# Minibinder recognition of a peptidase A2 domain

The starting design is a 68-residue minibinder directed at a peptidase A2 domain-containing protein from the Microgenomates group. All structures and binding changes here are computed predictions, unconfirmed by measurement.

Target: MSLTSSRFPYIQVILRVLNNIFKVEALIDTGFDGDVTVPPEMILNGKSPRGYLPWTLASGTKVNAPYFLGKIKIGKFKPFNVLITALGDEPLVGRGVTDKFKVIFDHGRKVVIEL

Starting design: HVKESDGEFLFNVIELHRLPGGRRLLVVSDYFRDKDGRDYVRVRWTLITPDHEMIPIPPSPIVYIPPQ

Co-folded model of the target and the binder:
Amino acid sequence: MSLTSSRFPYIQVILRVLNNIFKVEALIDTGFDGDVTVPPEMILNGKSPRGYLPWTLASGTKVNAPYFLGKIKIGKFKPFNVLITALGDEPLVGRGVTDKFKVIFDHGRKVVIEL
Amino acid sequence: HVKESDGEFLFNVIELHRLPGGRRLLVVSDYFRDKDGRDYVRVRWTLITPDHEMIPIPPSPIVYIPPQ
Repeated sequence: MSLTSSRFPYIQVILRVLNNIFKVEALIDTGFDGDVTVPPEMILNGKSPRGYLPWTLASGTKVNAPYFLGKIKIGKFKPFNVLITALGDEPLVGRGVTDKFKVIFDHGRKVVIEL
Repeated sequence: HVKESDGEFLFNVIELHRLPGGRRLLVVSDYFRDKDGRDYVRVRWTLITPDHEMIPIPPSPIVYIPPQ
């Protein structure tokens, strides 16, 4: 399956947290060993997080970021559970997601996702 | 016009769009069902500055969704 977005190496994903559906273009970040991040502005609107986790950013700055339990849907693949952390300026998917797939970065132009 | 906002919330769809100058537009489409079983949507926009200030924009009028 080939997934196309307006930018490389991004993929379109759908995230679900209760009655909130997030349609996002997410950056594949192989340096992030968690599941998913989304900007706080997208997810913190009146929702109580499941908890907080400490993160050390690339700058060395330490933060406690709220997280939520949700599901991710990628293309036609079966959805699965993920932790969604409110952090950063753009949606990211990390190794907690990408390690479930064969991920091909094709000449800097497209991302191919296969089981 | 007085009772249109009293519908039962069903779910929302949330999108984030990049704009020039490091700004972002948060778009939230809220879906409701009124007492007559008709579904409708109201869209809310928020401009997010590069400094993470959130500036609300007046929401859309409600729009009824045709029956399926």

The binder's first strand pairs with the target through backbone hydrogen bonds, from its Asn12 and Ile14 to target Asn19, Ile21 and Lys23. Binder Ile14, Leu16 and Leu26 gather around target Met42, on a helix, while binder Arg24, Ile48, His52 and Met54 meet the neighboring Glu41.

Each candidate is compared with its parent, the best design so far. Substitutions always refer to the binder.

## Ser29→Asp + His52→Arg + Pro58→Tyr

His52, on strand 4, hydrogen-bonds to target Glu41 and Asp89. Ser29 on strand 2 and Pro58 in a loop make no lasting contact.

Predicted affinity improves, and this candidate becomes the parent. Arg52 forms a salt bridge with target Glu41 and a hydrogen bond to the Gly88 backbone, while Asp29 and Tyr58 stay clear. Binder Arg18 also gains a salt bridge to target Glu90. Positive charge plausibly suits this acidic patch, though this comparison cannot apportion credit.

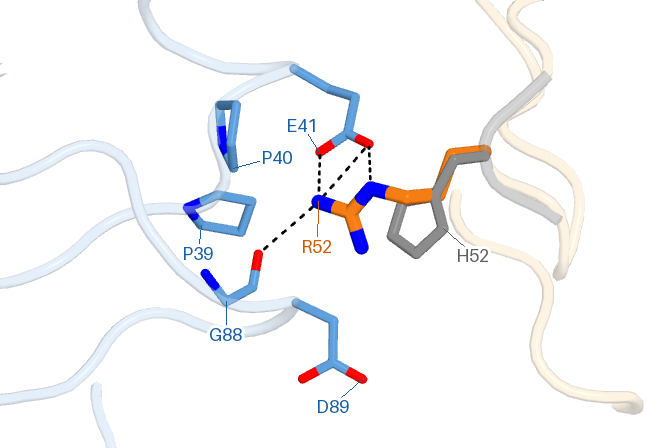
His52→Arg near target Glu41, Gly88 and Asp89, with the old side chain gray, the new one orange and target residues blue. In every panel, a dashed line is a polar contact in that particular model; the text goes by what most predictions agree on, which may be fewer bonds.

## Leu16→Phe

Leu16, on strand 1, rests against target Pro39 and Met42. The Phe variant is expected to be far less able to bind, and has no reliable modelled placement. An aromatic ring may be too bulky here.

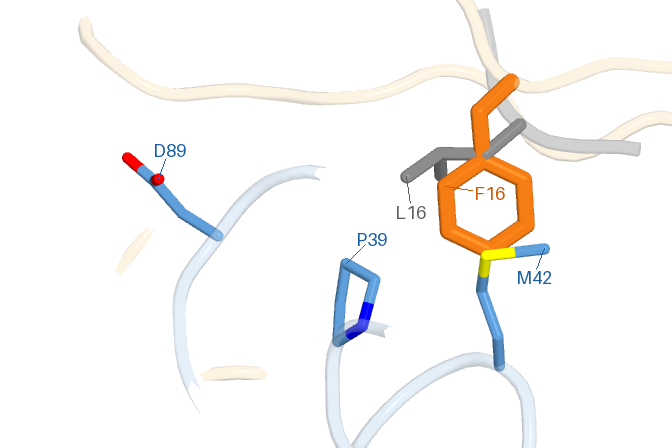
Leu16→Phe overlaid on the parent's pose, near target Pro39 and Met42.

## Leu26→Phe

Leu26, on strand 2, lies against target Met42. The substitution is predicted to be strongly affinity-reducing, and the binding geometry becomes uncertain. Phenylalanine keeps the nonpolar character, so size or shape is the likely problem.

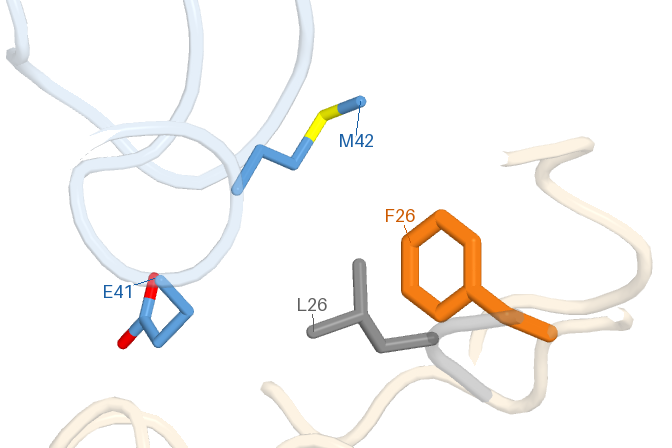
Leu26→Phe overlaid on the parent's pose, near target Glu41 and Met42.

## Phe9→Thr

Phe9, on strand 1, only grazes target Asn19. With threonine here, we expect much looser binding, and no dependable pose emerges. So faint a contact does not explain the loss; the ring may support the binder's own fold.

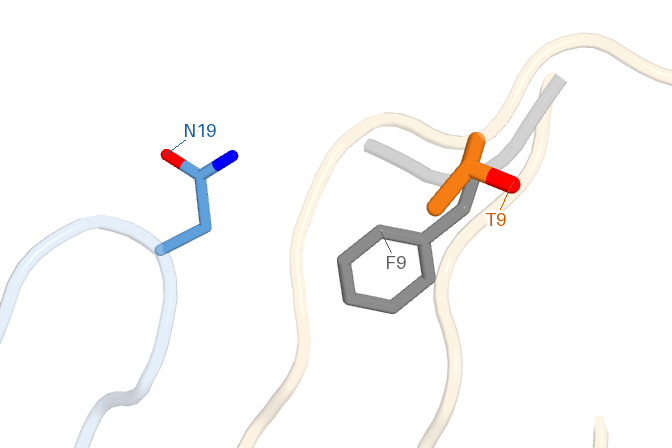
Phe9→Thr overlaid on the parent's pose, near target Asn19.

## Arg44→Leu

Arg44, on strand 3, brushes target Asn45. The substitution greatly weakens predicted affinity. Leu44 makes no persistent contact with the target, but losing so marginal an interaction hardly accounts for the result.

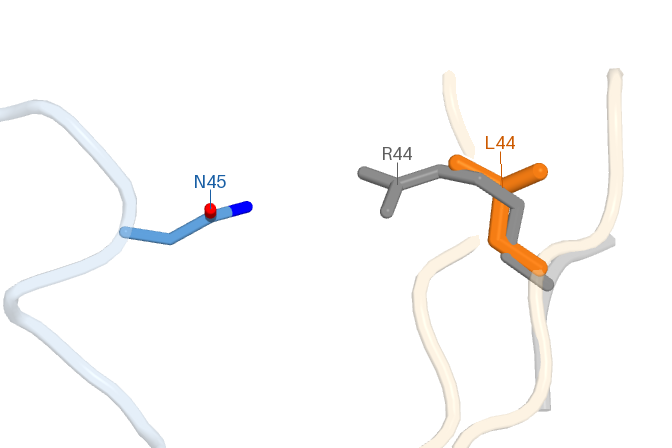
Arg44→Leu near target Asn45.

## Arg52→Leu

Arg52 engages target Glu41 and the backbone of Gly88. Predicted affinity falls sharply with leucine, leaving no trustworthy pose. A hydrocarbon side chain can supply neither the charge nor the hydrogen bond, which probably matters here.

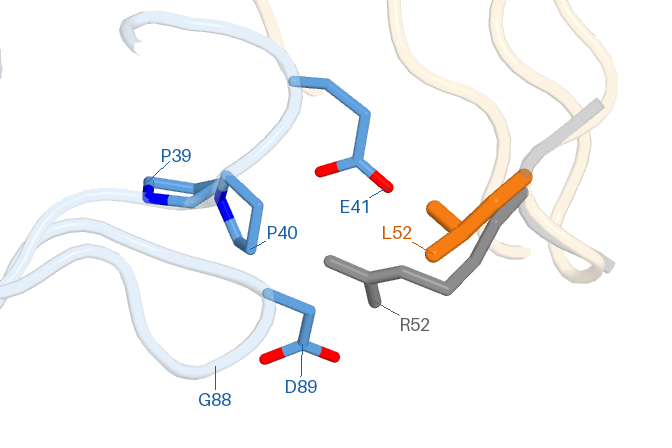
Arg52→Leu overlaid on the parent's pose, near target Glu41 and Gly88.

## Arg52→His

This candidate restores the original histidine in place of the arginine bridging target Glu41 and Gly88, while retaining Asp29 and Tyr58. It is predicted to bind far less well than the parent, and its placement is unresolved. This isolates the value of Arg52 in this background, probably because histidine is shorter and mostly uncharged.

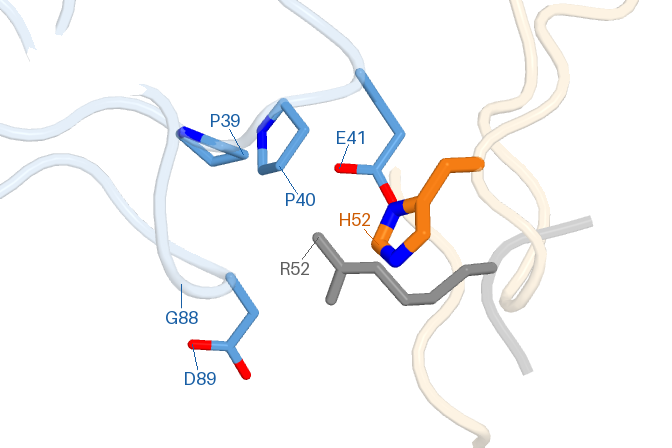
Arg52→His overlaid on the parent's pose, near target Glu41, Gly88 and Asp89.

## Leu26→Phe + Arg44→Met + Ile48→Met

Leu26 contacts target Met42; on strand 3, Arg44 skims target Asn45 and Ile48 leans on Glu41. The combination is computed to be severely affinity-reducing, with no credible docking. Leu26→Phe was already damaging alone, so neither methionine can be judged.

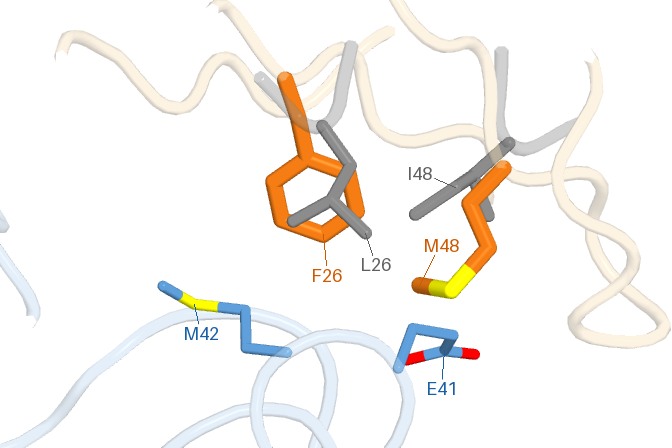
Leu26→Phe + Ile48→Met overlaid on the parent's pose, near target Glu41 and Met42.

## Arg52→Val

Valine replaces the arginine that reaches target Glu41 and Gly88. We expect much looser binding, and the model settles on no clear pose. Like leucine and histidine, valine presumably lacks the reach and steady positive charge this site favors.

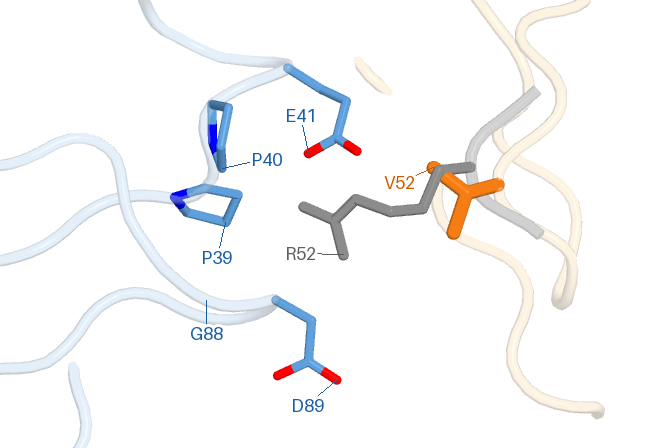
Arg52→Val overlaid on the parent's pose, near target Glu41 and Gly88.

## Phe9→His + Leu10→Ser + Arg18→Asn

All three sit on strand 1. Phe9 grazes target Asn19, Leu10 makes a backbone hydrogen bond to it, and Arg18 pairs with target Glu90 near the like-charged Arg7. Together the substitutions greatly weaken predicted affinity and leave the pose undefined. Asparagine cannot keep the salt bridge, but any of the three could be responsible.

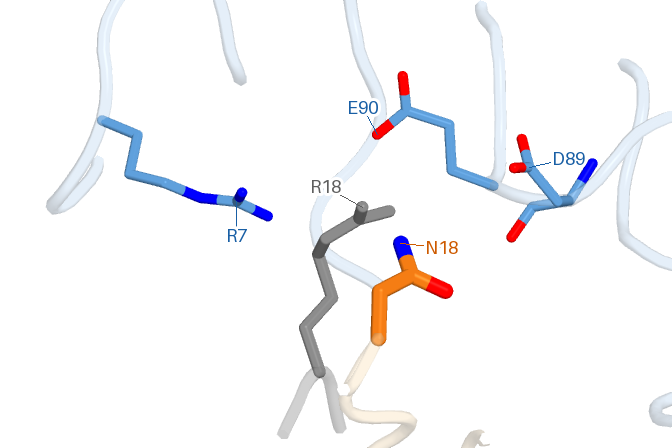
Arg18→Asn overlaid on the parent's pose, near target Arg7, Asp89 and Glu90.

## Ile14→Leu

Ile14 contacts target Asn20 and Phe22, and its backbone hydrogen-bonds to Ile21 and Lys23. Predicted affinity drops steeply, and no convincing complex forms. Leucine is an isomer of isoleucine but lacks its β-branch, which may both favor the paired strand and fit this surface.

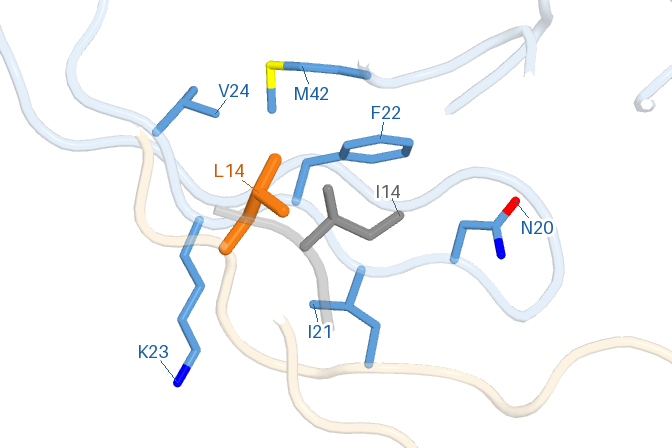
Ile14→Leu overlaid on the parent's pose, beside target Asn20 to Val24 and Met42.

## Leu16→Arg

Arginine replaces the leucine nestled against target Pro39 and Met42. The variant is expected to be much less able to bind, with its position left uncertain. Together with the phenylalanine result, this suggests a nonpolar site with little room for bulk or charge.

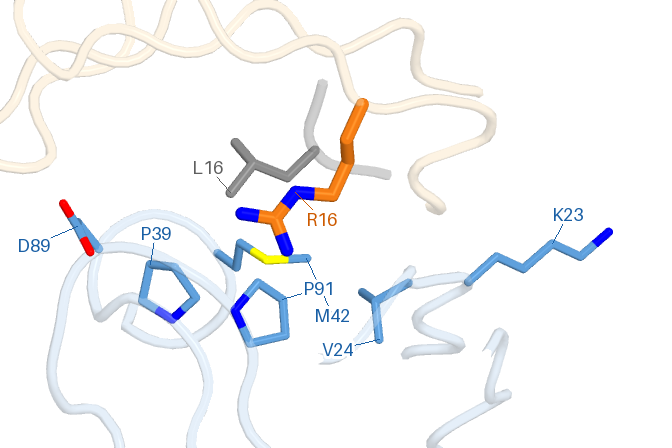
Leu16→Arg overlaid on the parent's pose, near target Pro39, Met42 and Asp89.

## Phe9→Leu + Leu10→Val + Glu15→Asp

Along strand 1, Phe9 and Leu10 meet target Asn19, while Glu15 lightly touches target Lys23 and Met42. The set is predicted to be strongly affinity-reducing and yields no dependable pose. Every candidate lacking Phe9 has fared badly, but the other two substitutions may contribute.

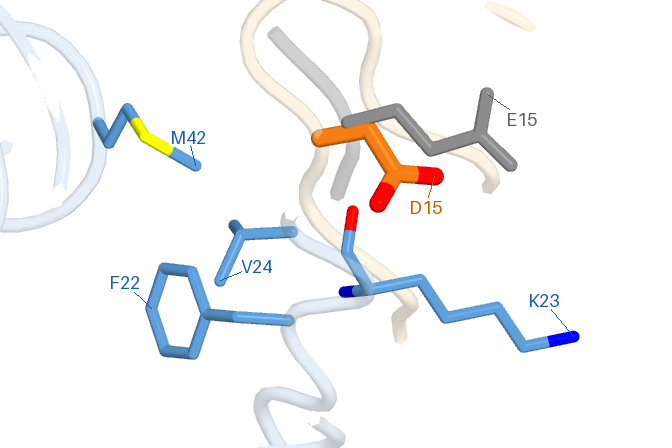
Glu15→Asp overlaid on the parent's pose, near target Lys23 and Met42.

## Arg18→Tyr

Arg18 forms a salt bridge with target Glu90, close to target Arg7. With tyrosine, we expect far looser binding, and the placement is unreliable. Any relief of repulsion from Arg7 apparently fails to compensate for losing the arginine.

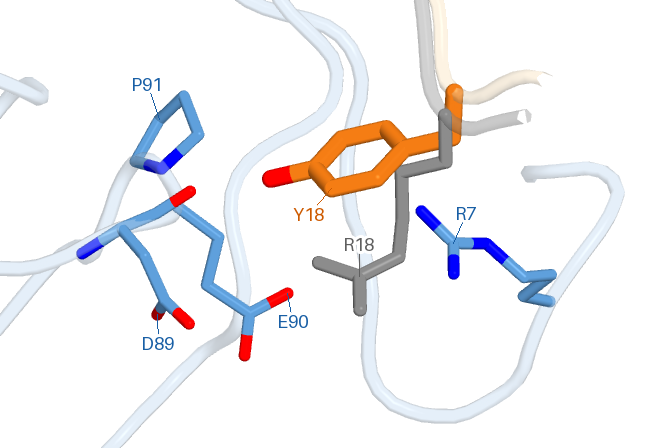
Arg18→Tyr overlaid on the parent's pose, near target Arg7 and Glu90.

## Ile48→Glu

Ile48 lies against target Glu41. The substitution markedly weakens predicted affinity, and no clear binding mode remains. A carboxylate here would probably repel Glu41 and could compete for the binder's nearby arginines.

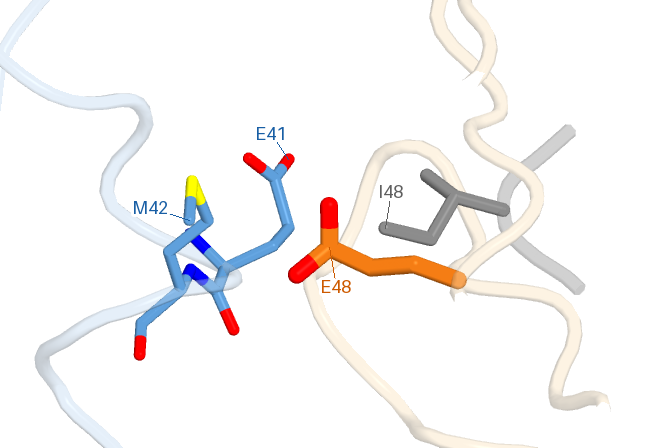
Ile48→Glu overlaid on the parent's pose, near target Glu41 and Met42.

## Arg18→Lys

Lysine preserves the charge with which Arg18 meets target Glu90. Predicted affinity is much lower, without a reliable pose. Charge alone seems insufficient; arginine's length and broad guanidinium group, absent from all three replacements, may be what counts.

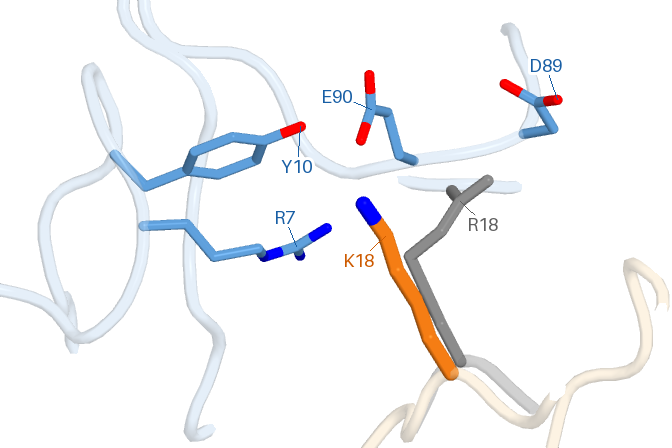
Arg18→Lys overlaid on the parent's pose, near target Arg7, Asp89 and Glu90.

## Arg24→Phe

Arg24, on strand 2, forms a salt bridge with target Glu41 and lies against Asp89, hydrogen-bonding to its backbone. The variant is predicted to be far less able to bind and cannot be placed with confidence. The likely reason is that phenylalanine offers neither polar interaction.

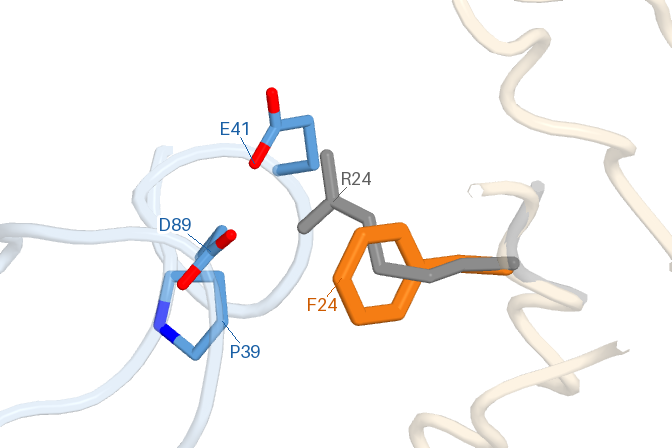
Arg24→Phe overlaid on the parent's pose, near target Glu41 and Asp89.

## Met54→Gln

Met54, on strand 4, rests on target Glu41. The substitution is predicted to be affinity-enhancing, and this candidate becomes the parent.

Gln54 keeps that contact. Binder Ile14 regains a contact with target Met42 that lapsed in the first candidate, while Arg18 lies against target Arg7 and loses its Glu90 salt bridge. A neutral amide may suit these charged surroundings better than methionine, although no new hydrogen bond appears.

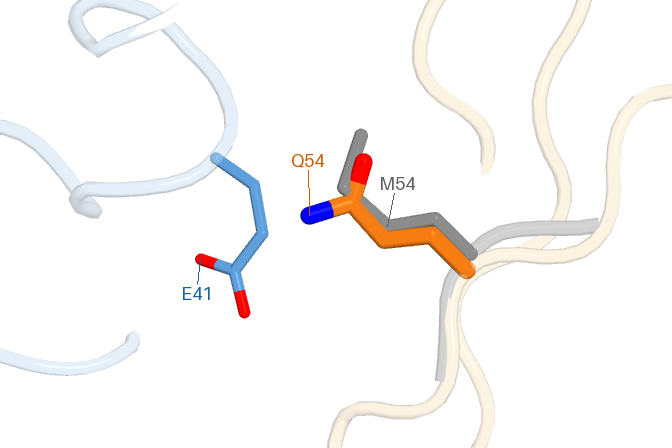
Met54→Gln near target Glu41.

## Gly7→Leu

The binder's Gly7 lies in a loop, with no sustained target contact. With leucine here, we expect tighter binding, and the substitution is kept.

Leu7 also stays off the target, but binder Phe9, Ile14 and Glu15 now settle against target Asn19, Leu44 and Lys23, respectively. The effect is presumably indirect: replacing a flexible glycine may steady the loop leading into strand 1.

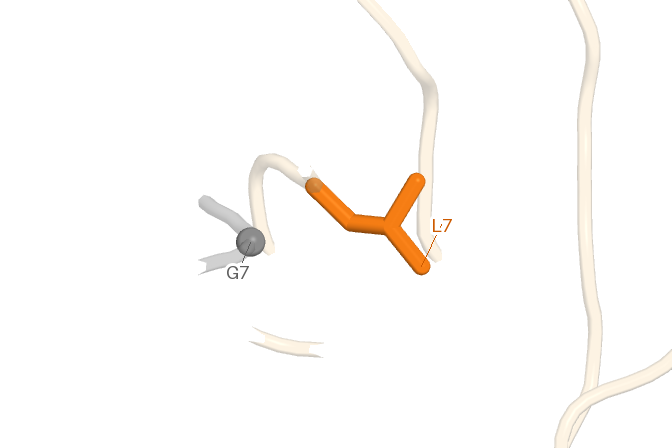
Gly7→Leu, with no target residue close enough to be drawn.

## The resulting design

The best design carries Gly7→Leu + Ser29→Asp + His52→Arg + Met54→Gln + Pro58→Tyr and is predicted to bind far better than the starting design.

Final design: HVKESDLEFLFNVIELHRLPGGRRLLVVDDYFRDKDGRDYVRVRWTLITPDREQIPIYPSPIVYIPPQ

Its interface is modelled with confidence. The Arg18 salt bridge to target Glu90 is present again, and binder Val28 contacts target Leu44.

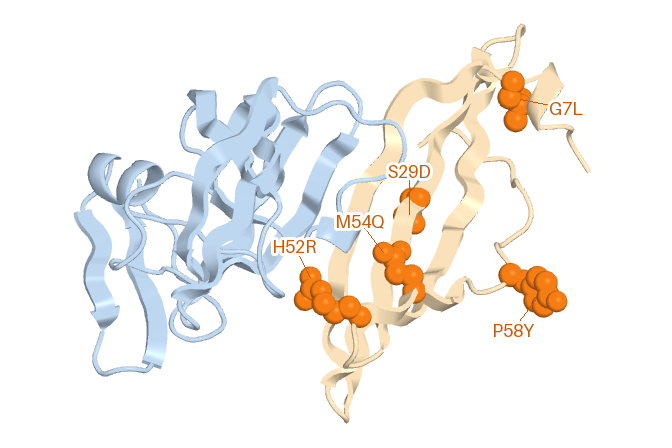
The whole final complex, with the target pale blue, the binder pale orange and side chains that differ from the start as orange spheres.

## What this target wants from a binder

The predictions favor a strand paired with target Asn19 to Lys23, anchored by the backbone of binder Asn12 and Ile14 and flanked by Phe9 and Phe11. Around target Met42, they favor closely fitted aliphatic side chains: β-branched Ile14, with Leu16 and Leu26.

For the acidic patch of target Glu41, Asp89 and Glu90, they favor arginine at binder positions 18, 24 and 52, with uncharged Ile48 and Gln54 against Glu41. Leu7 and Arg44 are also preferred, for reasons their own contacts do not reveal.

The predictions argue against aromatic bulk beside target Met42, arginine at binder position 16, negative charge at position 48 and loss of the interface arginines. Even conservative substitutions, such as Ile14→Leu and Arg18→Lys, carry a large predicted cost.